# Reading a nanobody interface, mutant by mutant

The target is a lipoyl-binding domain-containing protein from Digenea.

Target sequence: MEPNKVTDTGSVCVAPMAGLLRSVSVKVGDHVTDGQELCVLEAMKMHKSLHAAKAGVVKNVNCKTGDSVGEGDALIELE

Starting nanobody, numbered sequentially along the chain: EVQLVESGGGVVQPGGSLRLSCVASRILDDNSIMAWYRQTPGNQRDWLATILGNGYAVYADSVKGRFTVSRDNAKNTVYLQMNSLRPEDTALYYCRDQRNNYWGQGTLVTVSS

Backbone model:
Amino acid sequence: MEPNKVTDTGSVCVAPMAGLLRSVSVKVGDHVTDGQELCVLEAMKMHKSLHAAKAGVVKNVNCKTGDSVGEGDALIELE
Amino acid sequence: EVQLVESGGGVVQPGGSLRLSCVASRILDDNSIMAWYRQTPGNQRDWLATILGNGYAVYADSVKGRFTVSRDNAKNTVYLQMNSLRPEDTALYYCRDQRNNYWGQGTLVTVSS
């Protein structure tokens, strides 16, 4: 039925489009605040800053600066 | 080598529902990241949803509220529940294992009156 901890079980920053990661600003264990920039994605000659959807602790970083990523890739996981 | 096998596609009327399954040939655990995509002829694959090992899911805006992704690790299976289907949802639907970059062969969904 429910996965337990239906609140605050985590969140994930996914790439909204294919692109090149221009920067990754966090590492595992960092504390982030709601709205904090996590990484910057370059797509179609535009830079898109991807932000934390909530305060939390970085659980995983699945990417690094310079990576090519696809739409839907889970980049940074918060707990 | 990981195999992903999608099933559950078929023909459905607009407004209908379908549930797709993706069975993985290896253990899905807390570190697995699974996703659903779809593709129409002549277009790139579109991302639909991603589900983390703990069940947390994220959706593309185009399907949010209509599609729900879920997983059952005991069965090595990921599901995509599709509701309120529209003709533009007609596509070949793929399951993906993000960490290993494996894709299934796809299951066809046709929405037509």

All structures and outcomes here come from calculation, and no affinity has been measured.

## 1. Val58Leu/Gln98Ile

The nanobody's Val58, in CDR2, rests on target Val12 and Val14. Its Gln98, in CDR3, lies against target Asp73 and Ala74 and hydrogen-bonds to the Ala74 backbone. What does Val58Leu/Gln98Ile do?

Computed binding goes down, so the starting design remains the template. No reliable pose emerges. Leucine may crowd the valines, and isoleucine's side chain cannot hydrogen-bond, but either change could be responsible.

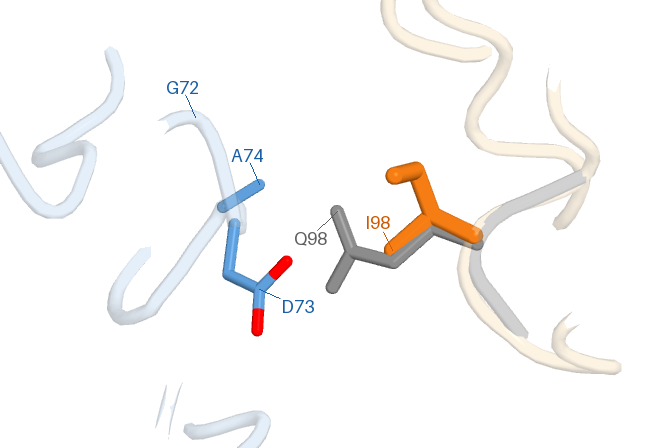
Gln98Ile overlaid on the template pose near target Asp73 and Ala74, with the old side chain gray, the new one orange and target residues blue. Throughout, dashed lines are the polar contacts of just the one model drawn; the text counts only contacts that most of the models share.

## 2. Asn54Arg/Val58Thr

Asn54 in CDR2 only grazes target Thr9 and Lys59, while Val58 covers the two target valines. How does Asn54Arg/Val58Thr fare?

The calculation disfavors it and cannot place it with confidence. Arginine might repel target Lys59, or threonine's hydroxyl might suit the nonpolar patch poorly.

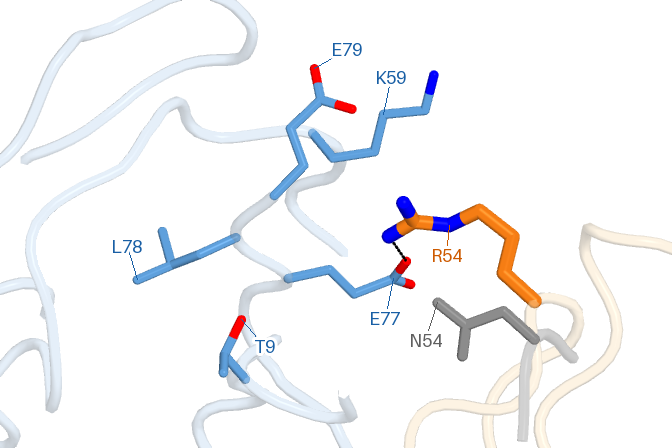
Asn54Arg near target Thr9 and Lys59.

## 3. Asn54Ser/Arg96His

Asn54 contributes little contact, whereas Arg96 in CDR3 forms a salt bridge with target Asp73. What follows from Asn54Ser/Arg96His?

Computed binding goes up, and this mutant becomes the template. Ser54 brushes target Lys59, and His96 keeps only a faint contact with Asp73. These contacts do not explain the gain, though the salt bridge appears dispensable here.

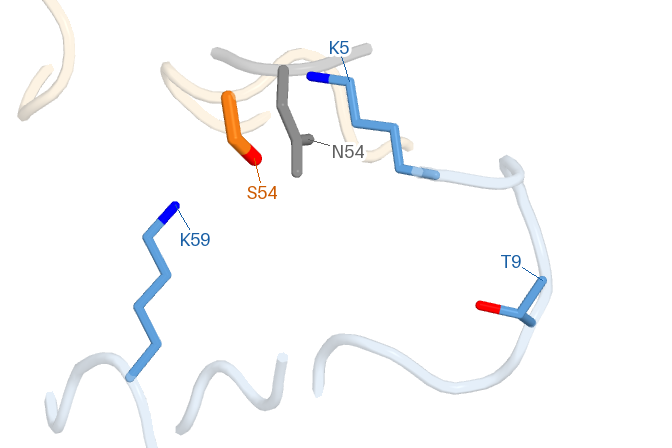
Asn54Ser near target Lys5, Thr9 and Lys59.

## 4. Tyr56Trp/Ala57Glu

In the template's CDR2, Tyr56 leans on target Ser11, and Ala57 has no lasting contact. Does Tyr56Trp/Ala57Glu help or hurt?

It is computed to be highly unfavorable, with no dependable pose. The larger ring may not fit beside Ser11, or the new charge may be poorly accommodated.

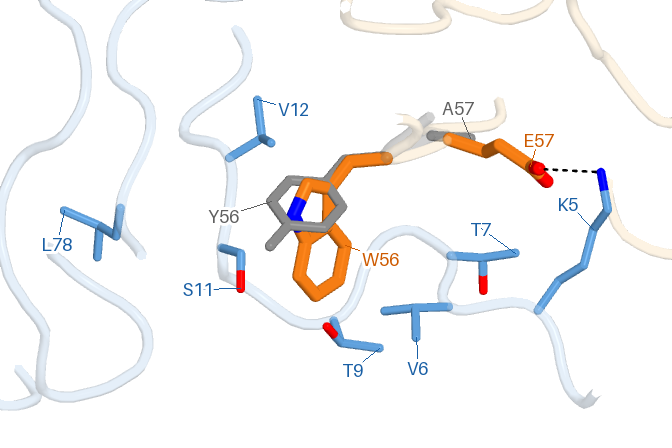
Tyr56Trp/Ala57Glu near target Thr7, Ser11 and Val12.

## 5. Tyr56Arg

What if Tyr56Arg alone replaces the ring lying against target Ser11?

Computed binding falls sharply, and the pose becomes uncertain. This time the loss belongs to position 56. A long, positive side chain probably suits the largely uncharged surface around Ser11 poorly.

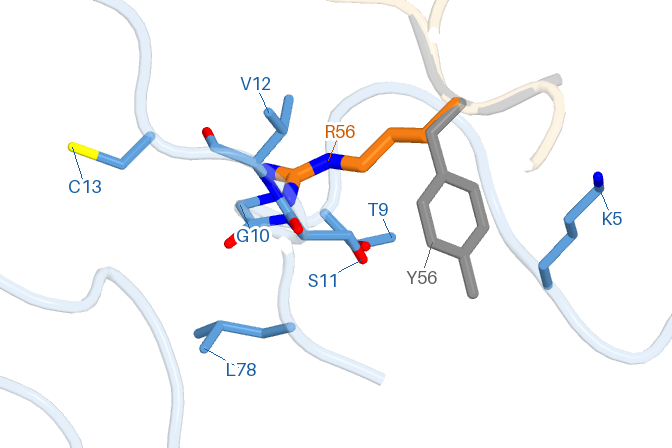
Tyr56Arg overlaid on the template pose near target Lys5, Ser11 and Val12.

## 6. Leu52Val

Leu52 in CDR2 sits against target Val12 and Glu77, both in strands. What is the effect of shortening it with Leu52Val?

The calculation favors the change, which enters the template. Val52 keeps both contacts, so the compact side chain may simply fit the same space with less strain.

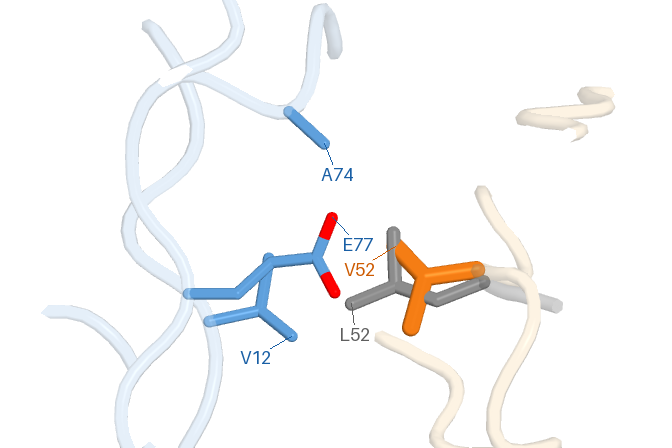
Leu52Val with target Val12, Ala74 and Glu77.

## 7. Ile33Phe/Tyr56Ala

Ile33 in CDR1 nestles against target Asn62 and Ala74, and Tyr56 still meets target Ser11. How does Ile33Phe/Tyr56Ala compare?

It is strongly disfavored by the calculation. Phe33 keeps Asn62 but loses Ala74, and Ala56 scarcely reaches target Ser11 and Val12. New contacts appear, from Thr50 to target Val14, Ser54 to target Glu77 and Tyr59 to target Asp8, but they apparently cannot offset the lost packing.

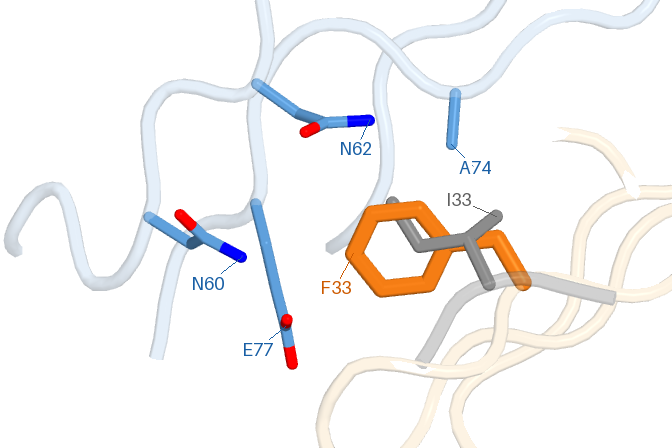
Ile33Phe with target Asn62, Ala74 and Glu77.

## 8. Arg99Tyr

Arg99 in CDR3 hydrogen-bonds to target Asn62. What happens with Arg99Tyr?

Computed binding drops steeply, and no convincing pose is found. Arginine's reach and charge probably both matter, since in the starting design it also pairs with target Glu77. A rigid, neutral ring would struggle to do the same.

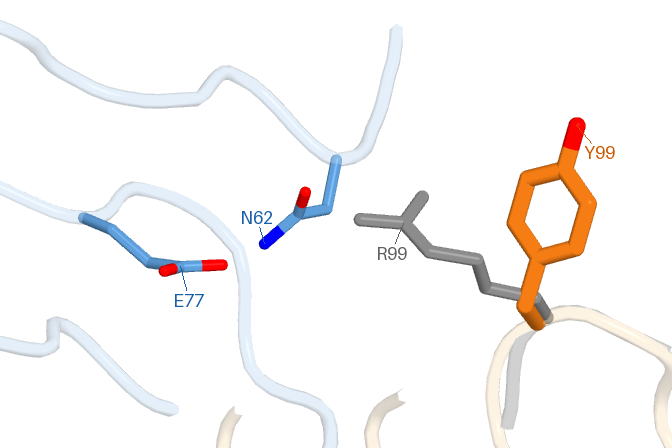
Arg99Tyr overlaid on the template pose near target Asn62 and Glu77.

## 9. Ile33Tyr/Ser54Glu

Ile33 contacts target Asn62 and Ala74, while Ser54 just reaches target Lys59. Where does Ile33Tyr/Ser54Glu lead?

The pair is computed to be very unfavorable, and its placement is unresolved. Glutamate could in principle attract Lys59, but no net benefit appears. Both mutants with a ring at 33 lose heavily, suggesting limited room, although each carries a second change.

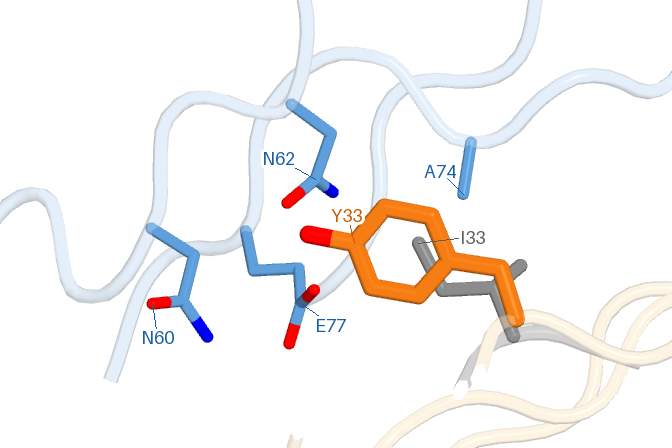
Ile33Tyr overlaid on the template pose near target Asn62 and Ala74.

## 10. Asp30His/Tyr56Ser

Asp30 in CDR1 has no regular partner on the target, and Tyr56 rests on target Ser11. What does the calculation make of Asp30His/Tyr56Ser?

It favors the mutant, which takes over as the template. Ser56 hydrogen-bonds to Ser11, while His30 makes no steady contact. A small hydroxyl may replace ring packing in a way alanine cannot, though removing the charge at 30 could also contribute.

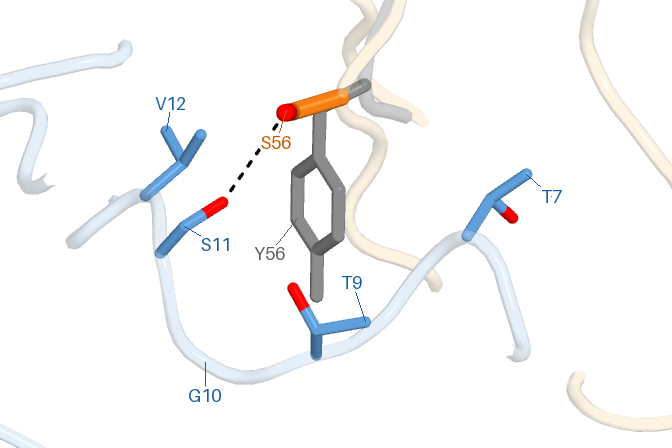
Tyr56Ser with target Thr7, Ser11 and Val12.

## 11. Ser56Thr/Arg99Ser

Ser56 hydrogen-bonds to target Ser11, and Arg99 to target Asn62. How do two small hydroxyl side chains perform in Ser56Thr/Arg99Ser?

Computed binding goes far down, leaving no trustworthy pose. Serine is probably too short to stand in for Arg99, which fits the earlier loss with tyrosine there. Threonine's own effect remains unknown.

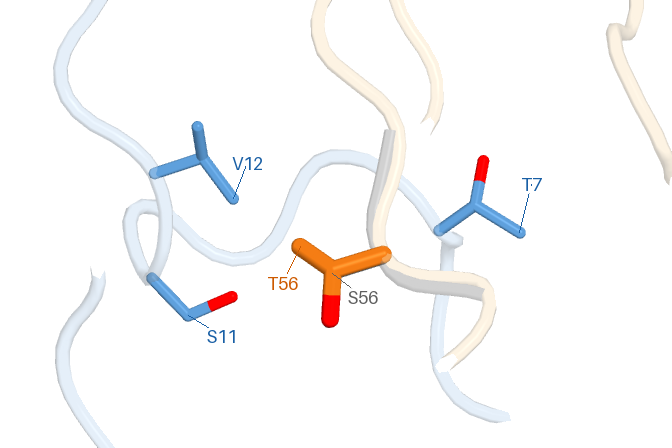
Ser56Thr overlaid on the template pose near target Thr7, Ser11 and Val12.

## 12. Asn31Asp/Ser56Tyr

Asn31 in CDR1 makes no consistent contact, and Ser56 bonds to target Ser11. What comes of Asn31Asp/Ser56Tyr?

The calculation disfavors it. Tyr56 spreads over target Gly10, Ser11 and Val12 but gives up the hydrogen bond, and Asp31 finds no partner. That bond may be worth more than broader packing in this setting, or the added charge may carry a cost.

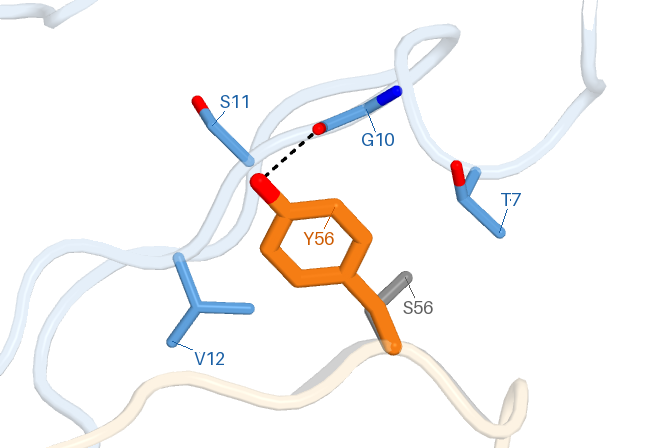
Ser56Tyr with target Gly10, Ser11 and Val12.

## 13. Ser56Tyr/Ala57Pro/Val58Leu/Gln98Ile

Ser56 bonds to target Ser11, Ala57 shares a backbone hydrogen bond with target Thr7, and Val58 covers target Val12 and Val14. Gln98 touches target Asp73 and bonds to the target's Ala74 backbone. What does Ser56Tyr/Ala57Pro/Val58Leu/Gln98Ile do to this network?

It is computed to be strongly unfavorable, with no clear pose. Proline lacks a backbone NH and may disrupt the pairing with Thr7. The mutant also repeats the first mutant's two changes, so several causes are plausible.

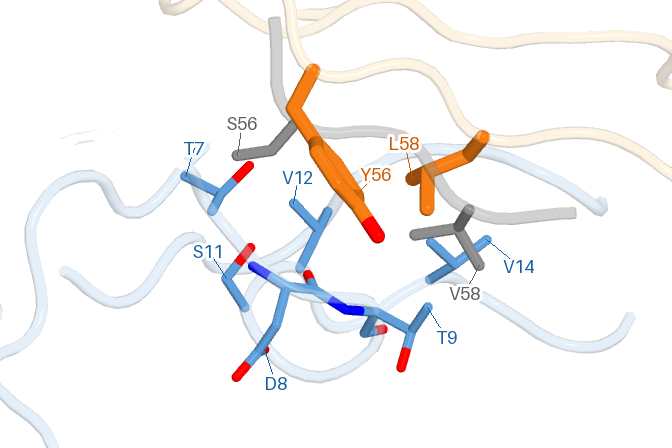
Ser56Tyr/Val58Leu near target Ser11, Val12 and Val14.

## 14. Leu28Ile/Ser56Tyr/Val58Ala/His96Arg

Leu28 in CDR1 has no steady contact. Ser56 bonds to target Ser11, Val58 lies on target Val12 and Val14, and His96 skims target Asp73. How does Leu28Ile/Ser56Tyr/Val58Ala/His96Arg turn out?

Computed binding goes up, making this the new template. Arg96 restores the salt bridge to Asp73, Tyr56 settles against target Lys5 and Ser11, and Ile28 still has no partner. Ala58 only lightly meets target Asp8, Val12 and Val14. However, Ala57 and Tyr59 now press on target Val6, and Tyr59 hydrogen-bonds to its backbone.

The smaller residue at 58 may let the target's N-terminal loop approach CDR2, though no change is isolated here.

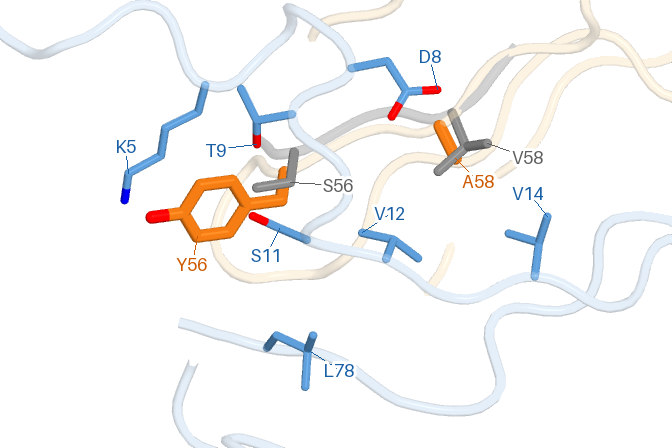
Ser56Tyr/Val58Ala with target Lys5, Asp8, Ser11, Val12 and Val14.

## 15. Ile33Val/Ala58Val

Ile33 fits against target Asn62 and Ala74, and Ala58 is in light contact with target Asp8, Val12 and Val14. What results from Ile33Val/Ala58Val?

The calculation heavily disfavors it, and the pose shifts. Val33 only brushes target Asn62, Ala74 and Glu77. Val58 packs against Val14 and Tyr56 gains target Gly10 and Val12, but Ala57 and Tyr59 lose their hold on target Val6. Valine may be too short at 33 and too bulky at 58 for this arrangement.

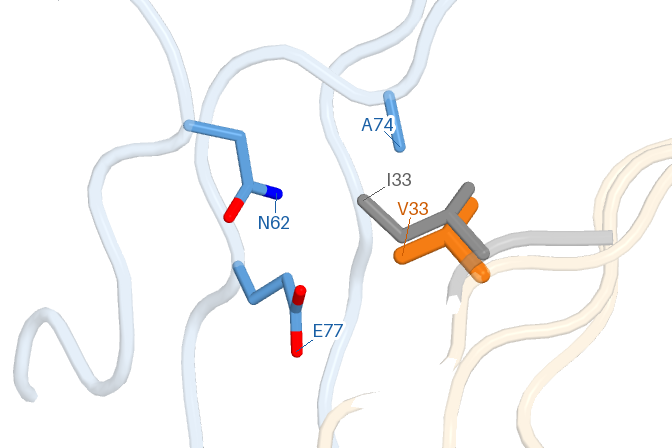
Ile33Val with target Asn62, Ala74 and Glu77.

## 16. Val52Leu/Ala58Val

Val52 contacts target Val12 and Glu77, with Ala58 near the target valines. What happens when Val52Leu/Ala58Val restores both starting residues?

Computed binding falls a long way, and the complex cannot be modelled reliably. This agrees with the earlier preference for valine at 52 and with possible crowding at 58, without separating the two.

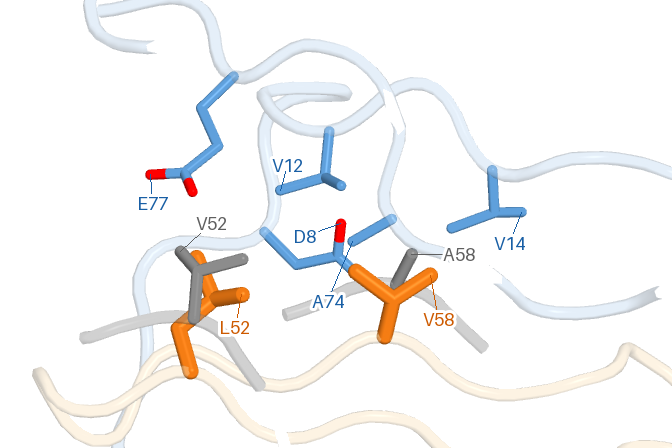
Val52Leu/Ala58Val near target Val12, Val14 and Glu77.

## What the target wants

Mutant 14 is the best overall, with a confidently modelled interface and much better predicted binding than the start. Its net changes are Leu28Ile/Asp30His/Leu52Val/Asn54Ser/Val58Ala.

Final sequence: EVQLVESGGGVVQPGGSLRLSCVASRIIDHNSIMAWYRQTPGNQRDWLATIVGSGYAAYADSVKGRFTVSRDNAKNTVYLQMNSLRPEDTALYYCRDQRNNYWGQGTLVTVSS

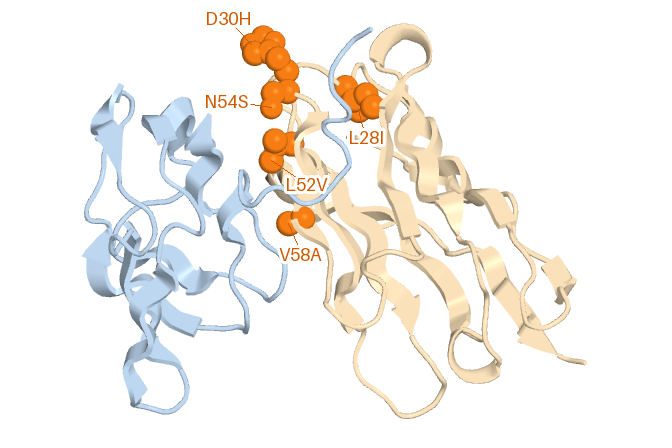
The final complex, with the target pale blue, the nanobody pale orange and side chains that differ from the start as orange spheres.

The predictions favor a compact CDR2, with valine at 52 against target Val12 and Glu77 and, less certainly, small residues at 54, 57 and 58. In that arrangement the target's N-terminal loop joins the interface. The Ser54 backbone bonds to target Lys5, Ala57, Tyr59 and framework Thr68 meet target Val6, and framework Lys64 pairs with target Asp8. Position 56, beside target Ser11, takes serine or tyrosine depending on context.

They also favor keeping a medium aliphatic Ile33 on target Asn62 and Ala74, a long, positive Arg99 reaching Asn62, and a polar Gln98 bonding to the Ala74 backbone. Arg96 pairs with target Asp73, although histidine is tolerated. Tyr37, Trp47 and Thr50, never varied, hold target Val14, Glu71 and Gly72.

The clearest things to avoid, by these calculations, are arginine at 56, tyrosine at 99 and a return to leucine at 52. Rings or valine at 33, tryptophan at 56, glutamate or proline at 57, and anything larger than alanine at 58 also look risky, but those changes appear only alongside others.